The target is the DUF4214 domain-containing protein from *Aurantimonas endophytica* (the sequence may be just one domain of it): MALTTHDVIGYYSLILGEKPEPMEVAYYLQMFEDVWSLRQRLEFIANCRASSALSARTHQAAPAENHATASIKN
The binder is an 85-residue minibinder, and this was the starting design: SEEEEEALRGFSEFDILFYLQTKTAVRRLVALGMKSPAFLERLKRVAEKDFRQSNPGAYAGLSEEEKEERFRRIFNLVVRIVENE

Backbone model:
Amino acid sequence: MALTTHDVIGYYSLILGEKPEPMEVAYYLQMFEDVWSLRQRLEFIANCRASSALSARTHQAAPAENHATASIKN
Amino acid sequence: SEEEEEALRGFSEFDILFYLQTKTAVRRLVALGMKSPAFLERLKRVAEKDFRQSNPGAYAGLSEEEKEERFRRIFNLVVRIVENE
């Protein structure tokens, strides 16, 4: 219950390095109950982006999705 | 529910989690009065961005069209379930 609009804007900007659209803010604010869950999703997205960018430059990117929380298990 | 169980047969654990989380967001936004077709279309675009950015390794073998179809099935189910509440 502690998640606020400021939390979503702040963590989205901090972790992804870009400003969220207002609809994205509303979406994530309603999806998550706490900052921890929000951060887990944003960090997973950032890891996916980092893996793609590094792979495009060097073909050395590690598979980062195993650091994602409970999204996928193999 | 029985409808959800049938519709989600064969979906991955990630897809099911994404469905549950998106359903939570949509349900709450609709409860706040955000239910016009124009609003739902904008919400669909945001949810699709979230889905596509969340690119688990299990999707490595899927075409872009297959990913789009998977998202479409998930989001259509969300809307249908939320509207039936």

Nobody made or tested any of the proteins discussed here; the structures and the effects on binding are all computer predictions.

The site on the target was mostly helical. Its greasy part was formed by Met23, Ala26, Tyr27 and Met31, with Ile45, Phe44 and Cys48 further along. Polar and charged groups sat among them: Tyr12, Glu18, Glu24, Tyr28, Gln30, Arg41 and Arg49. The binder covered this with helix 2 (Gln21, Ala25, Arg28, Leu29) and helix 3 (Phe39 through Ser54). In the starting model, Leu29 lay against target Ala26 and Gln30, Val46 against Met23, Glu24 and Tyr27, Lys49 paired with Glu24, and Asp50 paired with Arg41. Each variant below was compared with the best design up to that point, which I'll call the reference.

The first variant put tyrosine in place of Glu13 and tryptophan in place of Phe18, both on helix 2. Glu13 had no steady target contact, and Phe18 only grazed target Tyr27. The pair was predicted to be neutral, so the reference stayed. Tyr13 still touched nothing steadily, and Trp18 made only slight contact with Tyr27 and Arg41. Both positions probably sat too far out on the edge for added aromatic surface to matter.

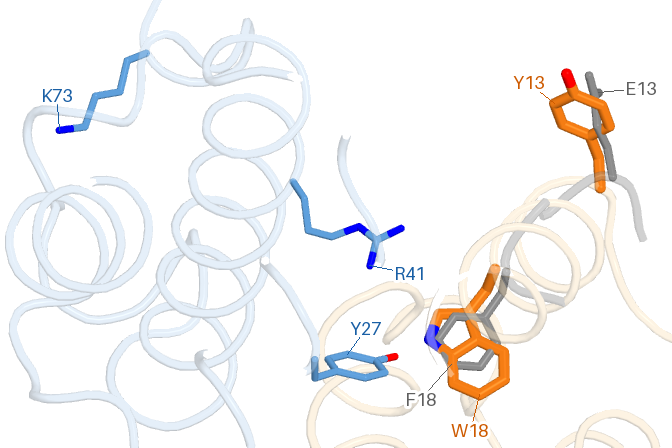
Tyrosine in place of Glu13 and tryptophan in place of Phe18, with target Tyr27, Arg41 and Lys73; the old side chains are gray, the new ones orange and the target's residues blue. Dashes in these pictures mark polar contacts in a single prediction; the text goes by what most predictions agree on, which may be fewer bonds.

Next came tyrosine in place of Ser12, a loop residue with a glancing contact to target Ile72, together with tryptophan in place of Leu29, which packed on Ala26 and Gln30. This variant was predicted to destabilize the complex by a large margin, and the reference was kept. Trp29 actually reached more of the target, adding Met23 and Tyr27, but the binder shifted, and Lys49 and Asp50 lost their hydrogen bonds to Tyr12 and Tyr27. The indole may simply have been too big for the space, though Tyr12 changed as well.

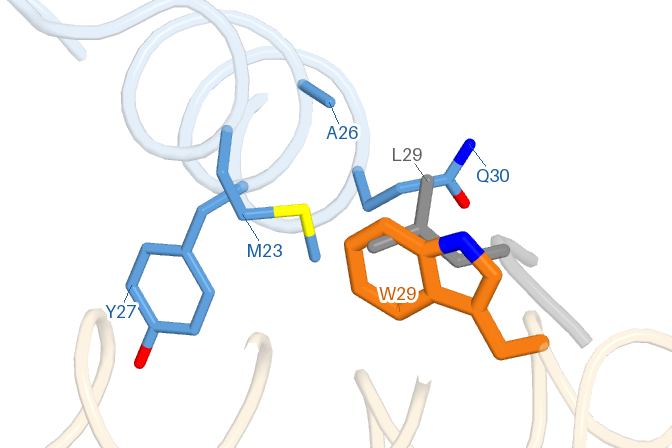
Tryptophan in place of Leu29, near target Met23, Ala26, Tyr27 and Gln30.

Two helix 3 substitutions followed: arginine in place of Lys49, which hydrogen-bonded to target Tyr12 and formed a salt bridge with Glu24, and tyrosine in place of Gln53, which packed on Ile45 and hydrogen-bonded to Arg49. Predicted binding was far weaker, and the variant was dropped. Arg49 of the binder paired with both Glu18 and Glu24 but lost Tyr12, while Tyr53 packed on Ile45 and the target's Arg49 without the hydrogen bond. The lost polar contacts may have cost more than the extra salt bridge returned.

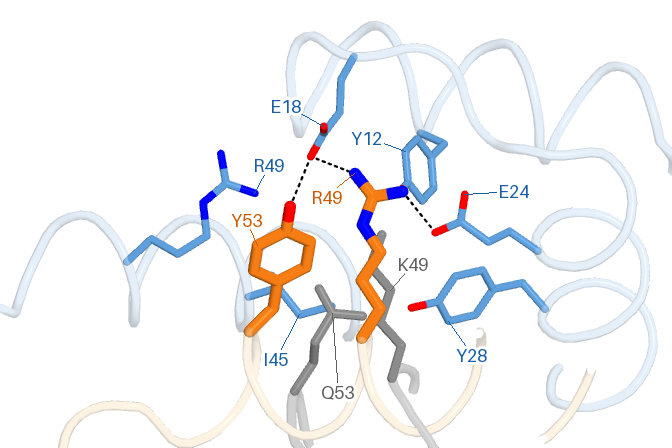
Arginine in place of Lys49 and tyrosine in place of Gln53, with target Tyr12, Glu18, Glu24, Tyr28, Ile45 and Arg49.

Aspartate in place of Phe14, which only brushed target Ile72 from helix 2, was then paired with phenylalanine in place of Leu29, again starting from the contacts with Ala26 and Gln30. By the score this variant was level with the reference, which therefore stayed. Asp14 had no steady contact, while Phe29 kept both leucine contacts and added Tyr27. An aromatic ring plausibly suits that neighbor, but any benefit did not show in the total.

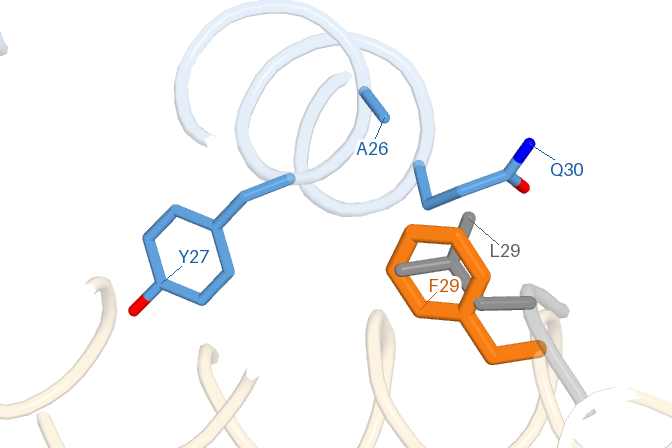
Phenylalanine in place of Leu29, beside target Ala26, Tyr27 and Gln30.

Position 14 came up again with tyrosine in place of Phe14, alongside tyrosine in place of Arg28. Arg28 had packed on Gln30, hydrogen-bonded to that residue's backbone and formed a salt bridge with target Glu33. The predicted loss was large, and the reference was unchanged. Tyr28 of the binder kept only the packing on Gln30, and Arg42 came away from Met23 as the pose shifted. Tyrosine carries no positive charge to offer Glu33, which is a likely part of the loss.

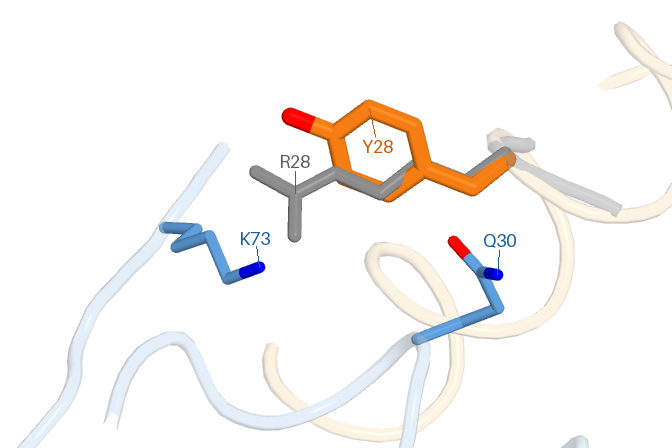
Tyrosine in place of Arg28, near target Gln30 and Lys73, with the old binder laid onto the new pose.

The next variant carried asparagine in place of Glu13, which had no steady contact, and valine in place of Leu29, with its packing on Ala26 and Gln30. It was predicted to be strongly deleterious and was not carried forward. Asn13 still touched nothing steadily, and Val29 made only a faint contact with Gln30. The shorter side chain probably left the space over Ala26 underfilled.

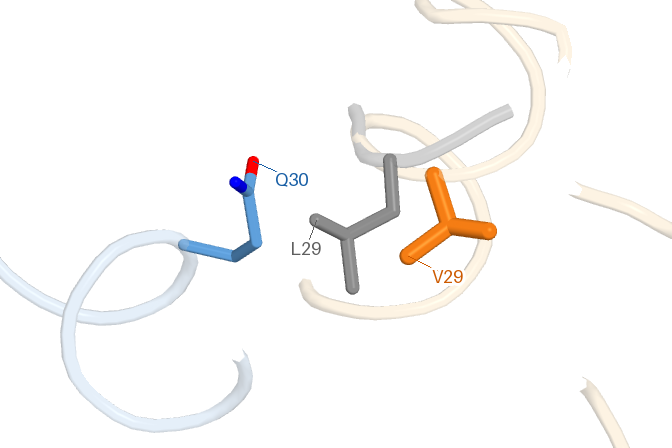
Valine in place of Leu29, near target Gln30, with the old binder laid onto the new pose.

On helix 3, asparagine replaced Phe39, which packed on target Met23, and alanine replaced Gln53, with its contacts to Ile45 and Arg49. The variant was far inferior by the score, so the reference stood. The model gave no trustworthy placement for the complex, so new contacts can't be read from it. Losing a large hydrophobic side chain and a polar one together is a reasonable suspect, but the two can't be separated.

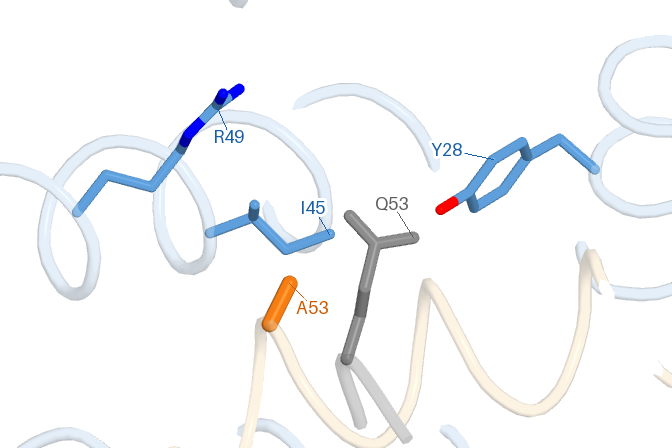
Alanine in place of Gln53, with target Tyr28, Ile45 and Arg49.

Then tyrosine went in place of Thr24, which lightly touched Gln30 and Met31 from helix 2, and glutamate in place of Gln53. The result was predicted to be neutral, and the reference did not change. Tyr24 packed on Met31 and Glu33 and hydrogen-bonded to Glu33; Glu53 kept Ile45 and swapped the hydrogen bond to Arg49 for a salt bridge. Opposite charges make that swap sensible, but Ala25 lost Tyr27 and Ser54 lost Phe44, which may have evened things out.

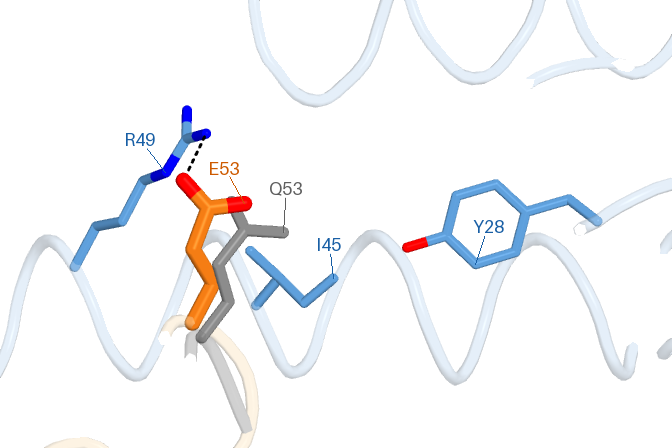
Glutamate in place of Gln53, with target Tyr28, Ile45 and Arg49.

Leucine in place of Phe14, the residue grazing Ile72, was joined by tryptophan in place of Ala25, which packed on target Tyr27, Gln30 and Met31. Predicted binding was much weaker, and the reference was retained. No reliable pose came out of the model. Ala25 was small and closely surrounded, so a tryptophan there probably had nowhere to go.

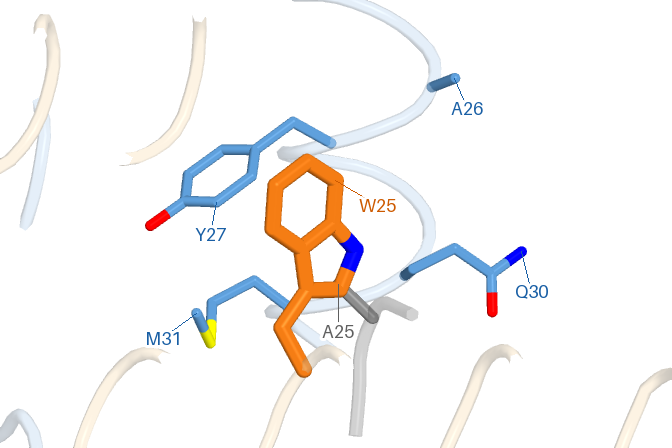
Tryptophan in place of Ala25, near target Ala26, Tyr27, Gln30 and Met31.

Two substitutions seen earlier with other partners were now combined: phenylalanine in place of Leu29 (on Ala26 and Gln30) and glutamate in place of Gln53 (on Ile45 and Arg49). This variant was predicted to stabilize the complex, and it became the new reference. Phe29 packed on Met23, Ala26, Tyr27 and Gln30, and Glu53 held Ile45 while forming a salt bridge with Arg49. The binder also shifted, with Gln21 hydrogen-bonding to Tyr27 and Pro56 settling on Cys48. Broader aromatic packing plus a matched charge fits the gain, though the shares of the two are unknown.

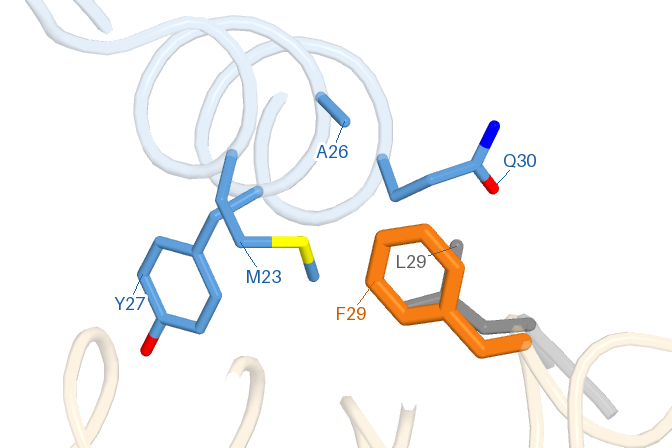
Phenylalanine in place of Leu29, with target Met23, Ala26, Tyr27 and Gln30 and the old binder laid onto the new pose.

Working from that design, phenylalanine was put in place of Thr24, now packed on Met31 and Ile72, and tryptophan in place of Glu53, with its salt bridge to Arg49. The variant was predicted to be far worse, and the reference held. Trp53 spread over Tyr12, Leu16, Glu18, Ile45 and Arg49, and Phe24 packed on Met31 and Glu33. More contact did not help here; the lost charge pairing with Arg49 may be one reason.

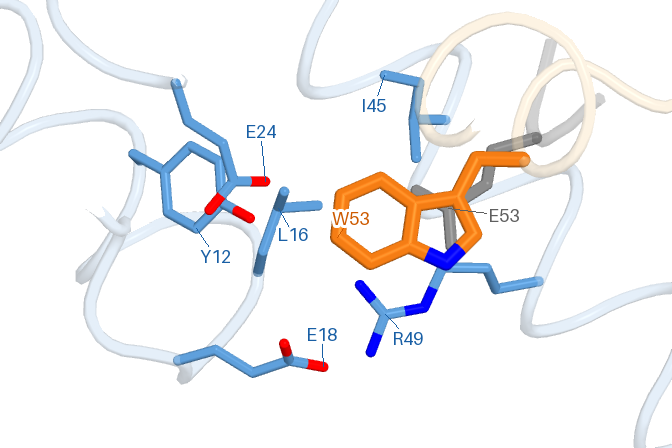
Tryptophan in place of Glu53, among target Tyr12, Leu16, Glu18, Glu24, Ile45 and Arg49.

Glutamine then returned in place of Glu53, along with leucine in place of Pro56, the loop residue resting on Cys48. There was a plain predicted loss, and the reference was kept. Gln53 went back to a hydrogen bond with Arg49, while Leu56 touched Cys48, Arg49 and Ser52. Giving up the negative charge facing Arg49 is consistent with the drop, but the loop change could also have contributed.

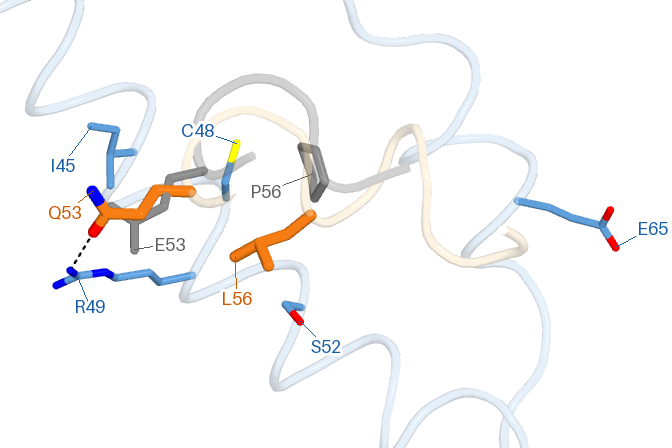
Glutamine in place of Glu53 and leucine in place of Pro56, with target Ile45, Cys48, Arg49, Ser52 and Glu65.

Valine in place of Ala47, which made light contact with Tyr27 from helix 3, came with alanine in place of Val78, a helix 4 residue with no steady target contact. The variant was superior by the score and became the reference. Val47 now packed properly on Tyr27, while Ala78 still touched nothing and Leu43 gave up Tyr27, keeping Met23. A slightly larger hydrophobic side chain against the tyrosine is the likeliest source of the gain, though an indirect effect of Ala78 can't be excluded.

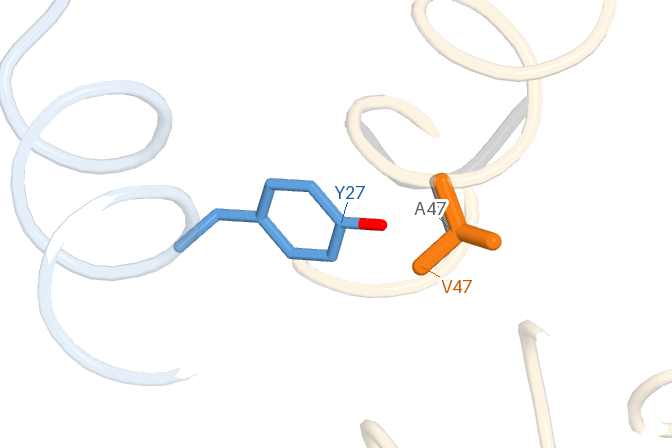
Valine in place of Ala47, facing target Tyr27.

Histidine in place of Gln21, which hydrogen-bonded to Tyr27, was tried with methionine in place of Leu43, which packed on Met23. Together they were predicted to be severely destabilizing, and the reference stayed. His21 kept the hydrogen bond and added Met31, and Met43 still packed on Met23. Arg28 did lose its hydrogen bond to the backbone of Met31, but otherwise the contacts don't account for so large a drop.

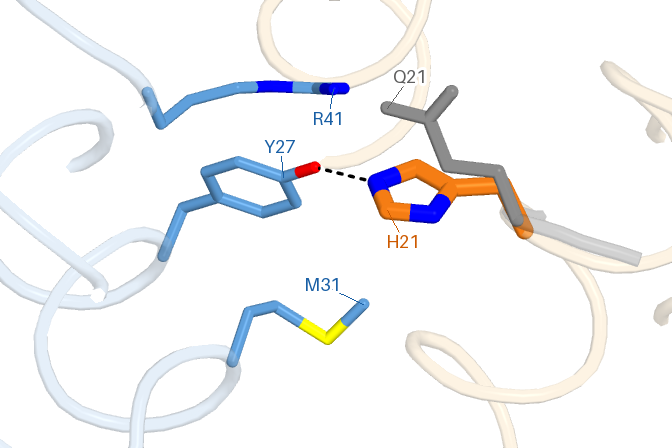
Histidine in place of Gln21, near target Tyr27, Met31 and Arg41.

Arginine in place of Lys49 appeared again, now with methionine in place of Asp50. Lys49 held Tyr12 and Glu24; Asp50 packed on Tyr27 and Tyr28, hydrogen-bonded to Tyr28 and formed a salt bridge with Arg41. Predicted binding fell sharply, and the variant was set aside. The binder's Arg49 paired with Glu18 and Glu24 but missed Tyr12, and Met50 kept only the packing on the two tyrosines. An uncharged side chain cannot pair with Arg41, which probably hurt.

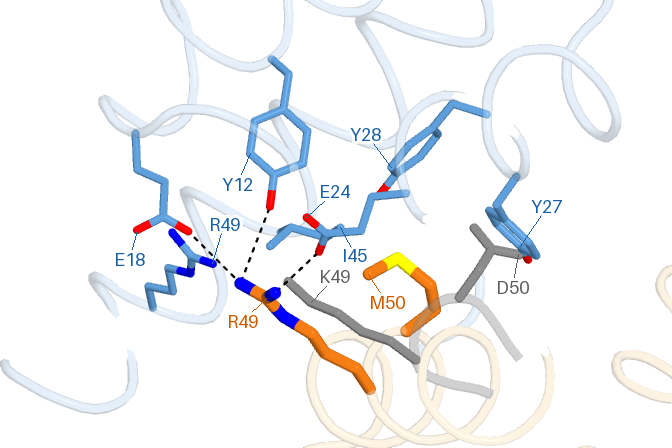
Arginine in place of Lys49 and methionine in place of Asp50, with target Tyr12, Glu18, Glu24, Tyr27, Tyr28, Ile45 and Arg49.

Serine in place of Leu43, the residue on Met23, was combined with proline in place of Asp50, with its contacts to Tyr27, Tyr28 and Arg41. This was predicted to be highly deleterious, and the reference remained. The pose was too uncertain to list contacts. Proline tends to disrupt the middle of a helix and also removes the charge, while serine is a poor hydrophobic partner, so either could have contributed.

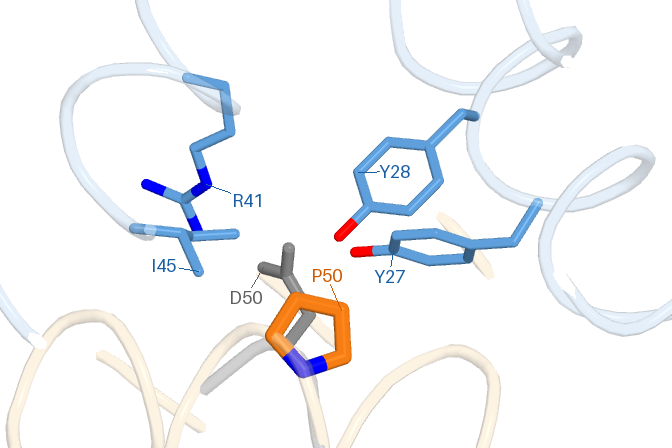
Proline in place of Asp50, near target Tyr27, Tyr28, Arg41 and Ile45, with the variant laid onto the earlier design's pose.

Methionine in place of Leu43 returned, this time with valine in place of Pro56; the old residues packed on Met23 and Cys48 respectively. The variant was far inferior by the score and was not adopted. Both new side chains kept those same contacts, and Asp50 even gained a hydrogen bond to Tyr27, while Arg28 again lost the backbone of Met31. That one loss hardly seems enough to explain the size of the drop.

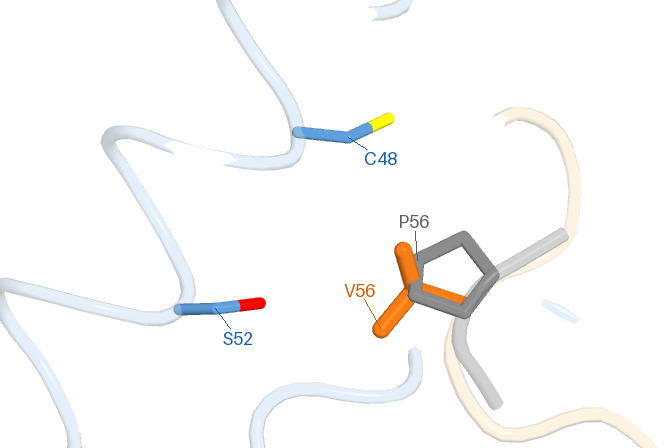
Valine in place of Pro56, near target Cys48 and Ser52, with the old binder laid onto the new pose.

Tryptophan was then placed at two helix 3 positions at once, in place of Arg42 on Met23 and in place of Val47 on Tyr27. The complex was predicted to be strongly destabilized, so the reference stood. Each tryptophan still packed on its old partner, but Gln21 lost its hydrogen bond to Tyr27 and Thr24 its packing on Met31. Two such bulky side chains may have strained the fit of helix 2.

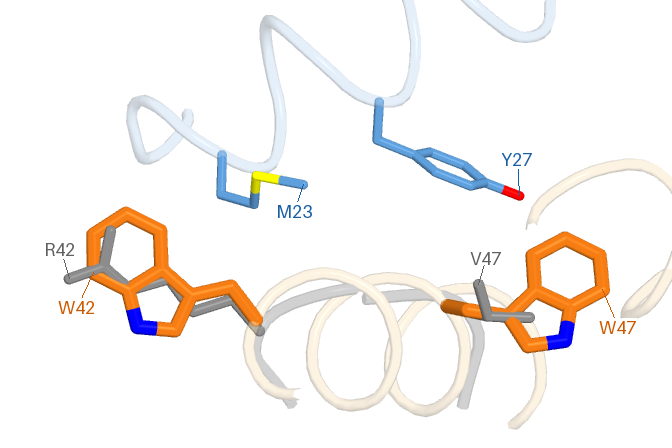
Tryptophan in place of Arg42 and of Val47, near target Met23 and Tyr27, with the old binder laid onto the new pose.

Finally, lysine replaced Ala25, which packed on Tyr27 and Met31, and tyrosine replaced Phe29, which packed on Met23, Ala26, Tyr27 and Gln30. A large predicted loss followed, and the reference was unchanged. No dependable pose was obtained. A charged chain and an added hydroxyl are both poorly matched to such a hydrophobic patch, but their effects can't be told apart.

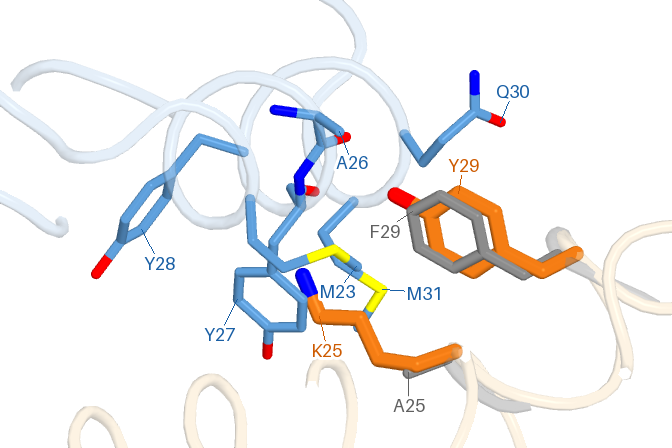
Lysine in place of Ala25 and tyrosine in place of Phe29, with target Met23, Ala26, Tyr27, Tyr28, Gln30 and Met31 and the variant laid onto the earlier design's pose.

The best design overall was therefore the variant with Val47 and Ala78, built on the one with Phe29 and Glu53. Its predicted binding was far stronger than the starting design's, and its modelled interface was confident: SEEEEEALRGFSEFDILFYLQTKTAVRRFVALGMKSPAFLERLKRVVEKDFRESNPGAYAGLSEEEKEERFRRIFNLAVRIVENE

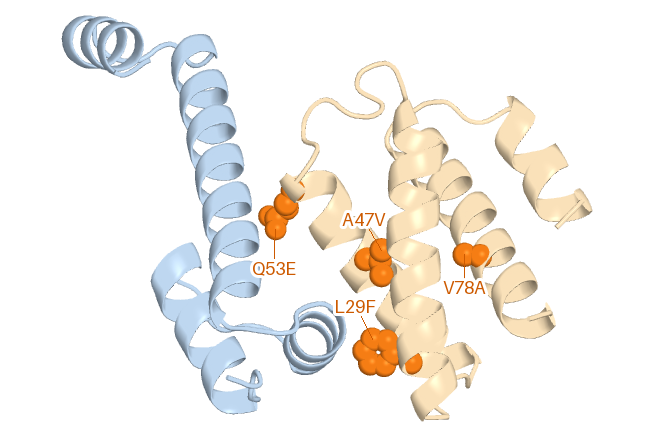
The whole final complex, with the target in pale blue, the binder in pale orange, and the side chains that differ from the start as orange spheres.

As for what this target wants, the predictions favor a hydrophobic core with charges matched around it. Position 29 carries much of the core: phenylalanine was in the best design, while the variants with valine, tryptophan or tyrosine there all did badly, each alongside another change. Position 25 should probably stay small, since both tryptophan and lysine coincided with an unreliable pose. Position 47 seems to suit a modest hydrophobic side chain such as valine against Tyr27, and Phe39 and Leu43 are best left alone over Met23. Among the polar positions, glutamate at 53 looks well matched to Arg49, Asp50 to Arg41 and Tyr28, and Lys49 to Glu24 and Tyr12; arginine at 49 fared poorly both times, though never by itself. Arg28 is worth keeping for Gln30 and its surroundings, as is Pro56 on Cys48, with the same caution about paired changes. The things to avoid are extra bulk where the helices already fit closely, loss of charge opposite the target's arginines, and the assumption that more contacts mean stronger predicted binding.